Side-chain swaps in a minibinder against a GNAT acetyltransferase

The target is an acetyltransferase (GNAT) family protein from Methanosarcina acetivorans.

Target sequence: MIDMFPMEKGEEQETYELIVRVFHKYVAPVYSENGVARFLGMLSPEGLSEMNNGKNSFVIVARDQSKIIGMISVINDSHIALFFVSPRYQGKGIGKNILDEAIKNCLNRNPELSAVTVSSSPNSKSFYEEAGFEVIGNEINEEGLRFTPMRKLLRQ

Starting binder sequence: SEKEKEYEKVQRQFVRMARELEKEGKITEKERKELNKFFAKKVEKAKKKNIPEFYLIELMYFTLLMR

Structure prediction before any mutation:
Amino acid sequence: MIDMFPMEKGEEQETYELIVRVFHKYVAPVYSENGVARFLGMLSPEGLSEMNNGKNSFVIVARDQSKIIGMISVINDSHIALFFVSPRYQGKGIGKNILDEAIKNCLNRNPELSAVTVSSSPNSKSFYEEAGFEVIGNEINEEGLRFTPMRKLLRQ
Amino acid sequence: SEKEKEYEKVQRQFVRMARELEKEGKITEKERKELNKFFAKKVEKAKKKNIPEFYLIELMYFTLLMR
């Protein structure tokens, strides 16, 4: 019953609110106050709309009937920028399904794409490893943000 | 080097995107110039710290589109 579609006009606020709720629960506790402020200061419903309407970027939402319960955004046709799933829907394979839909969309846009990348938060690293991403560099601490660069090769 | 080429490519992409925002009236010429200086410093830092170029791509999109 989970439907995954490109974000539509009018869904920006609900998608934004999902991101903020999940970020505060799982990501904010491992960031500094400055890192939290920087992330939230760069996020807006208008920015999600711009990203979704961008030439080389898109936003996919996952909806359970009337409610958005997950989202993923891709920039530069190859890089996961935002990826959040409601806590109630975690551990059920829904995150993997959303990720697979995003990768499918990347390949539809560029069939020759050889890899997708992500800057993984500490709490998401094992999810990405289980999804076939590998670490490609040391954890980076920049301006209160903590992330580990990871890549998934798309060919055998 | 090929890695230095990738950093330079991202910087050129930033300059193009900032110019388009100015054309659309979303930022002023002064803001565009300040944004270009800001990003150039981030590119230099990334080169020195060997930070992957897609971090700069993230920074570019969040700086220019998620405002």
């Amino acid at each position: 019953m989970i439907d995954m579609f490109p974000m539509e006009k009018g869904e920006e606020q609900e998608t934004y609110e999902l991101i903020v709720r999940v970020f505060h629960k799982y990501v904010a506790p491992v960031y500094s106050e400055n890192g939290v402020a920087r992330f939230l200061g760069m996020l807006s419903p208008e920015g999600l709309s711009e990203m979704n309407n961008g030439k080389n970027s898109f936003v996919i939402v996952a909806r359970d009937q009337s409610k958005i319960i997950g989202m993923i955004s891709v920039i530069n046709d190859s890089h996961i920028a935002l990826f959040f799933v409601s806590p109630r829907y975690q551990g059920k394979g829904i995150g993997k399904n959303i990720l697979d839909e995003a990768i499918k969309n990347c390949l539809n846009r560029n069939p020759e794409l050889s890899a997708v990348t992500v800057s993984s938060s500490p709490n998401s690293k094992s999810f990405y490893e289980e999804a076939g991403f590998e670490v490609i560099g040391n954890e980076i601490n920049e301006e209160g943000l903590r992330f580990t660069p990871m890549r998934k090769l798309l060919r055998q | 080097s090929e890695k230095e080429k990738e950093y330079e490519k991202v910087q050129r992409q930033f300059v193009r995107m900032a110019r388009e925002l100015e054309k659309e009236g979303k930022i002023t010429e002064k803001e565009r110039k300040e944004l270009n200086k800001f990003f150039a410093k981030k590119v230099e830092k990334a080169k020195k710290k060997n930070i992957p170029e897609f971090y700069l791509i993230e920074l570019m999109y969040f700086t220019l589109l998620m405002r």

Every structure here is computed, and every outcome comes from comparing predicted interfaces rather than from measurement.

1. Is Y55→R a predicted upgrade over the starting binder? No, it is a sideways move, and the start remains the running best. On helix 3, arginine keeps the tyrosine's contact with target F147 and adds a salt bridge to target E142. Binder K45 and K49 lose their own bridges to E142, so gain and loss may cancel.

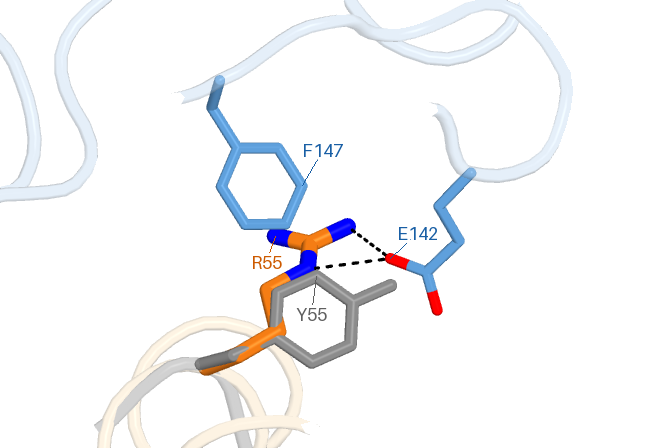
Y55→R beside target E142 and F147, with the old side chain gray, the new one orange and target residues blue. Each close-up shows one of several predicted models, with close polar atoms joined by dashes; the text goes by what most predictions agree on, which may be fewer bonds.

2. What is the predicted consequence of K45→N + M66→E? Reduced binding. On helix 2, N45 trades a salt bridge to target E142 for a hydrogen bond. In the binder's tail, M66 lies against target L43, G47, L48 and M51, whereas glutamate only grazes G41 and M42. Binder K26 also loses its bridge to target E50. A charge probably suits the nonpolar patch poorly, though either swap could contribute.

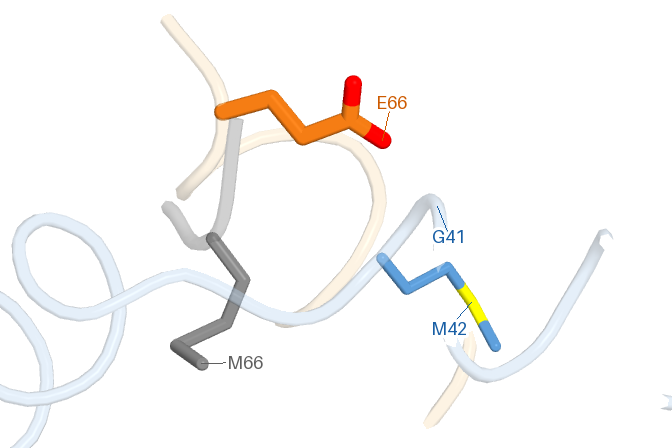
M66→E near target G41 and M42, with the old binder laid onto the new pose.

3. Is this binder improved by E58→K? It appears not; predicted binding worsens. E58, on helix 3, hydrogen-bonds to target H79 and S119. Lysine instead touches target I75 and A81 and bonds to the A81 backbone. Its side chain cannot accept hydrogen bonds, and the new contacts seem not to repay the lost pair.

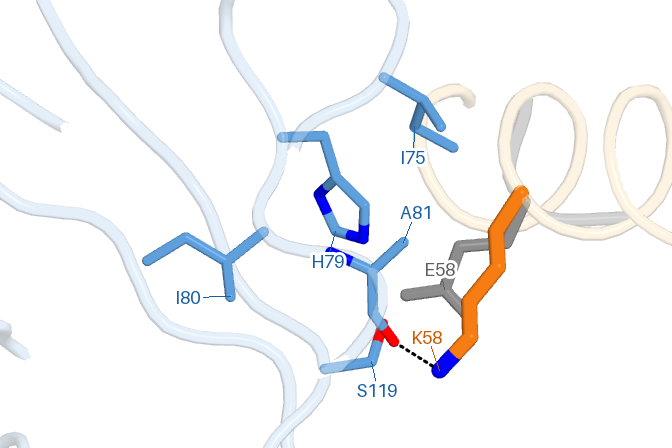
E58→K among target I75, H79, A81 and S119.

4. How does K30→E change predicted affinity? It probably leaves it unchanged, and the candidate is set aside. Neither residue at this helix 2 position makes lasting contact with the target, which may be why reversing the charge matters so little.

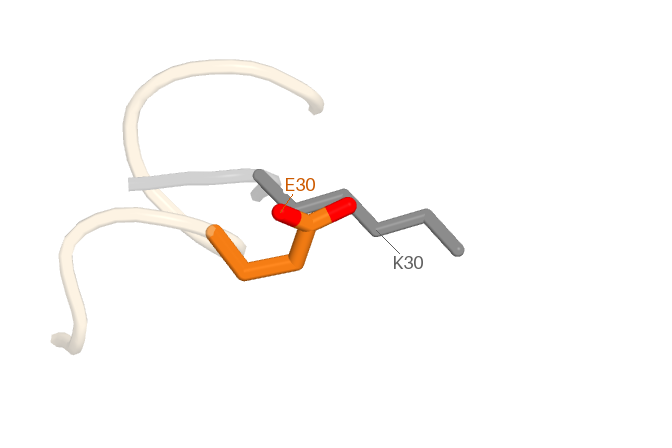
K30→E, with no target residue close enough to draw.

5. If you tried F54→E, what outcome for binding would you anticipate? The prediction is an improvement, and this candidate becomes the running best. On helix 3, F54 touches target H79, T117, I136 and P149, while glutamate keeps only H79. A carboxylate may suit that histidine, but the smaller footprint does not itself explain the gain.

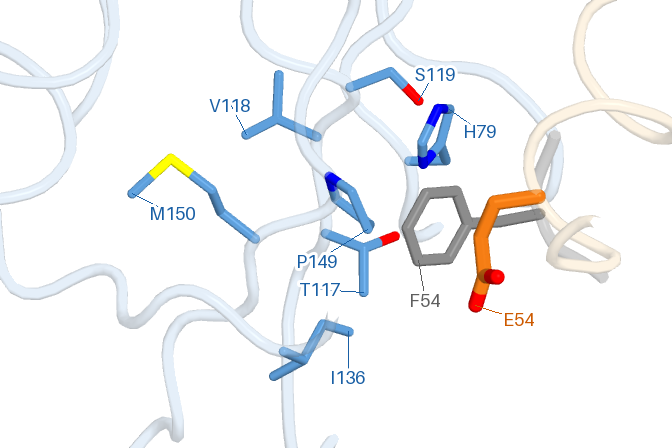
F54→E beside target H79, T117, I136 and P149.

6. True or false: relative to the running best, Y61→I + M66→K would favor binding? False; it is predicted to disfavor binding strongly, and the binder cannot be placed reliably. Y61, on helix 3, rests on target I75 and N76 and hydrogen-bonds to the N76 backbone. Isoleucine has neither ring nor hydroxyl, while lysine brings charge to the nonpolar patch under binder M66. Either could be costly.

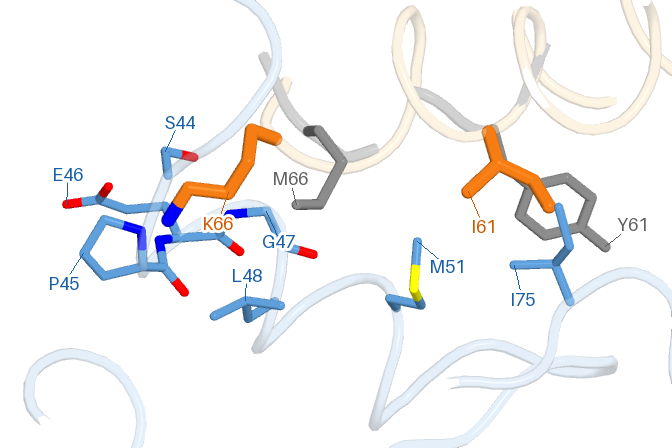
Y61→I + M66→K laid onto the earlier pose, near target S44, L48, M51 and I75.

7. Is P52→F + Y61→D an upgrade for binding? No, it is a large predicted downgrade, with no dependable pose. P52, in the loop before helix 3, fits against target I140 and P149, where phenylalanine may be too bulky. Aspartate at binder position 61 is probably too short and polar to cover target I75. The two effects cannot be separated.

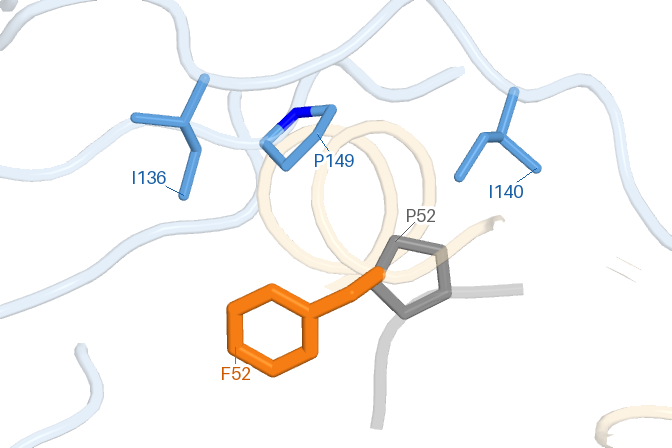
P52→F laid onto the earlier pose, near target I136, I140 and P149.

8. What does K49→R + E58→L mean for binding? A predicted reduction. On helix 2, arginine preserves the salt bridge to target E142. Leucine touches target A81 but gives up the hydrogen bonds to H79 and S119. As in candidate 3, their loss is the likelier cause, even though a like-charge encounter between binder K42 and target R38 also disappears.

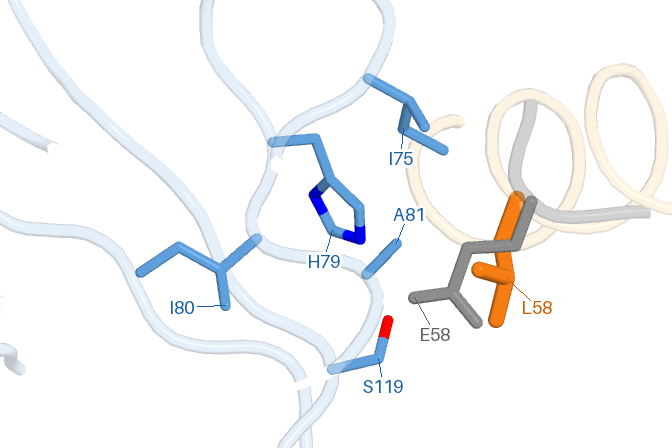
E58→L among target I75, H79, A81 and S119.

9. Is this binder improved by K26→Y + F62→L? It appears not; predicted binding worsens sharply, and the pose becomes uncertain. Tyrosine cannot keep the salt bridge from loop residue K26 to target E50. On helix 3, leucine may underfill the space F62 occupies against target M42, A81 and L82. Neither swap can be blamed alone.

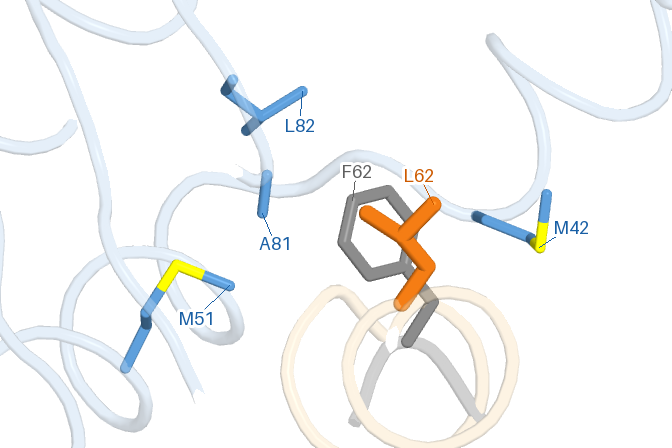
F62→L beside target M42, M51, A81 and L82.

10. How does Y61→W + R67→K change predicted affinity? It probably lowers it greatly, and no trustworthy pose emerges. The binder's last residue, R67, only brushes target S44, so suspicion falls on tryptophan, which is larger than tyrosine and lacks its hydroxyl. Candidates 6 and 7 also replace Y61 and fare badly, though each carries another swap too.

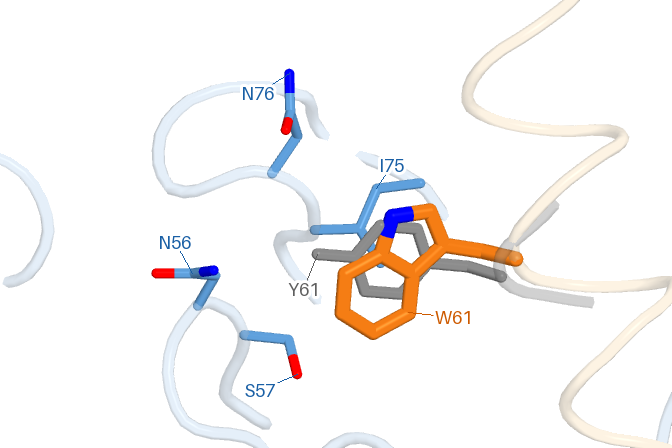
Y61→W near target N56, S57, I75 and N76.

11. What would you anticipate from L65→F + M66→F? Predicted binding improves, and both swaps join the running best. At the end of helix 3, F65 settles against target E50 and M51, which leucine only skims. F66 keeps the methionine's packing partners and spreads onto target M42 and S44, although binder F62 loses touch with target A81. Together, the rings seem to cover this largely nonpolar surface more fully.

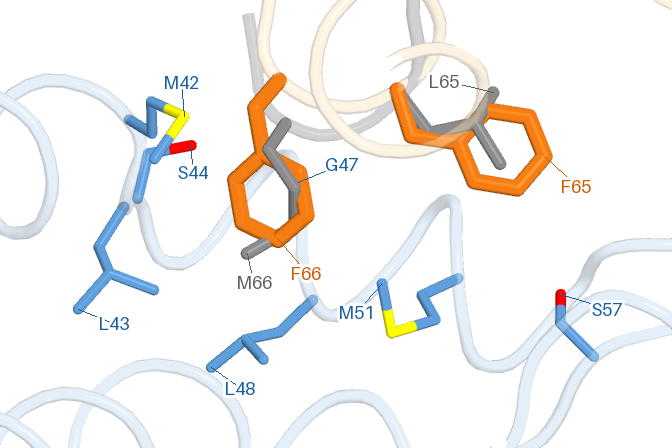
L65→F + M66→F against target M42, L43, S44, G47, L48 and M51.

12. True or false: L35→Y + I51→Y would favor binding? True, by prediction, and both are carried forward. Position 35, on helix 2, has no lasting target contact before or after. In the loop, I51 touches only target E142, while tyrosine hydrogen-bonds to it and also reaches I140. Elsewhere, binder R67 gains a salt bridge to target E50, and binder F62 regains target A81. Y51 is the likelier contributor, but Y35 could act indirectly.

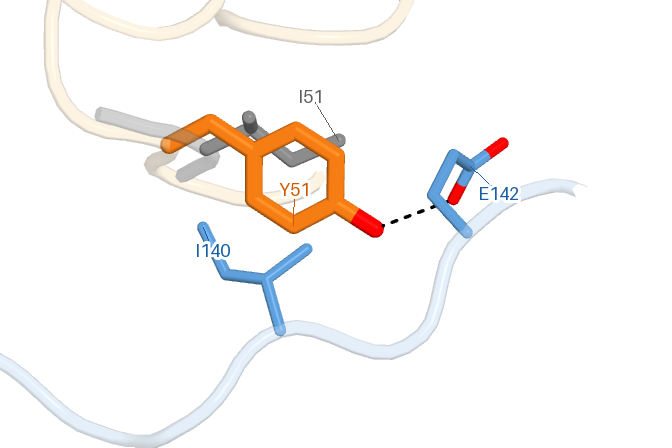
I51→Y beside target I140 and E142.

13. Is Y51→I + F66→M an upgrade over the running best? No, it is a predicted downgrade. Isoleucine loses target I140 and the hydrogen bond to E142, while methionine loses target S44 and M51. This supports the value of the two rings without showing which matters more.

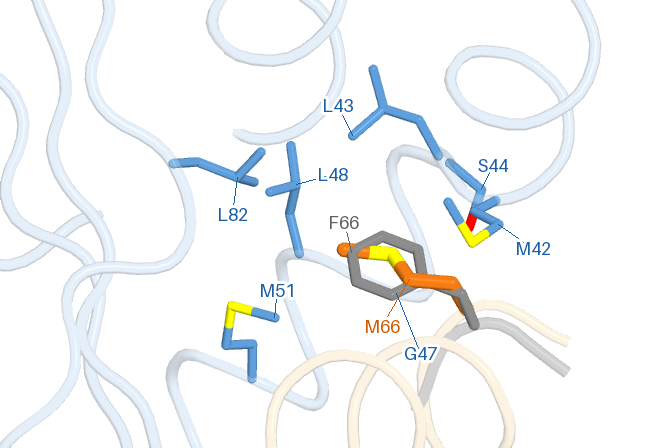
F66→M among target M42, L43, S44, L48 and M51.

14. What is the expected consequence of F65→L + R67→K? Reduced binding. Leucine still meets target E50 and M51, though it offers less surface than phenylalanine. Lysine keeps the positive charge but loses the bridge to target E50, perhaps because its reach is shorter. Either change may account for the decline.

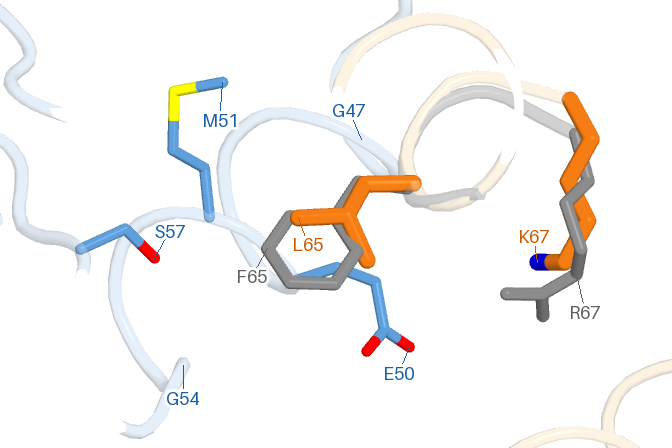
F65→L + R67→K near target G47, E50, M51 and S57.

15. Is this binder improved by Q11→R? It appears not; predicted binding is about the same, and the running best stands. On helix 1, neither glutamine nor arginine holds a contact with the target, so the added charge presumably has no partner.

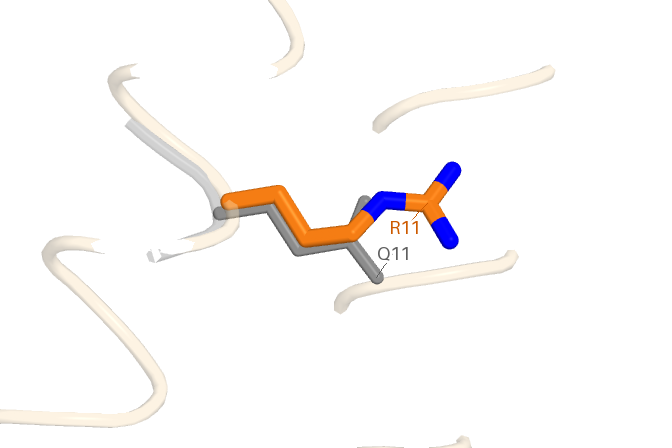
Q11→R, with no target residue near enough to show.

16. How does I57→A + F62→P change predicted affinity? It probably lowers it steeply, leaving the binder without a reliable placement. Alanine is likely too small to match I57 against target I75 and N76. Proline removes the ring facing target M42, A81 and L82, and may distort helix 3, which carries both swaps.

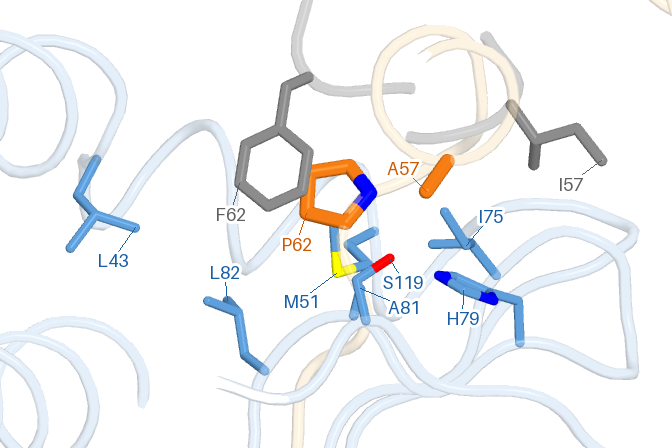
I57→A + F62→P laid onto the earlier pose, near target I75, H79, A81 and L82.

17. If you tried R67→Y, what would you anticipate? A large decline in predicted binding. Tyrosine loses the tail's salt bridge to target E50 and finds no steady partner, while binder F66 slips off target S44. Arginine may help secure the tail, although the bridge alone hardly explains the size of the drop, since candidate 14 loses it at less cost.

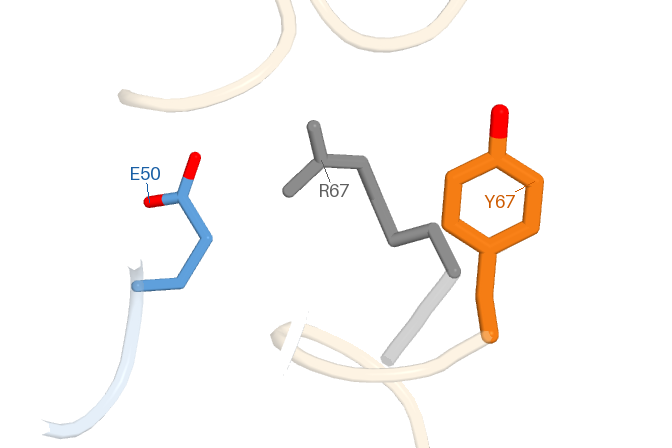
R67→Y beside target E50.

The best design overall is candidate 12, which carries L35→Y + I51→Y + F54→E + L65→F + M66→F and is predicted to bind far better than the start, with a confidently modelled interface.

Final binder sequence: SEKEKEYEKVQRQFVRMARELEKEGKITEKERKEYNKFFAKKVEKAKKKNYPEEYLIELMYFTLFFR

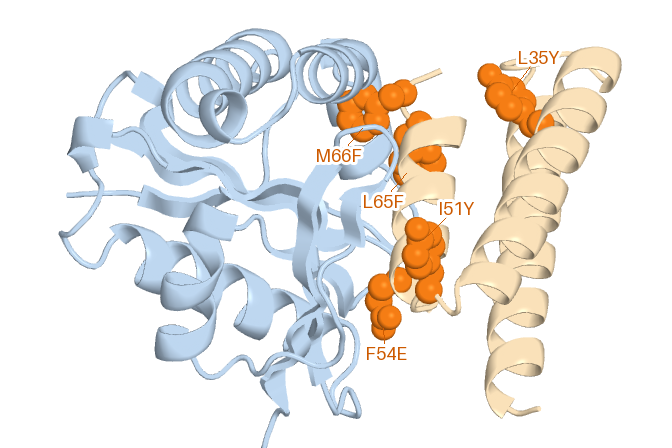
The final complex, with the target pale blue, the binder pale orange and side chains that differ from the start as orange spheres.

The predictions favor an interface carried by helix 3 and its flanking loops. Its core wants large nonpolar or aromatic side chains: binder I57 and Y61 on target I75 and N76, binder F62 on target M42, A81 and L82, and binder F65 and F66 on the surface around target M51. Near target H79, glutamate is preferred at binder positions 54 and 58, each supported by a single swap. At the edges, the favored design sets binder Y51 and P52 against target I140, binder Y51 and K45 against target E142, and binder K26 and R67 against target E50.

The predictions argue against giving up the hydrogen bonds of binder E58 or replacing R67 with tyrosine. On the evidence of paired swaps, they also discourage a charge at binder position 66 and the replacements tried for Y61 and F62. Changing charge at binder positions 11 and 30, which lack steady target contacts, brings no predicted gain.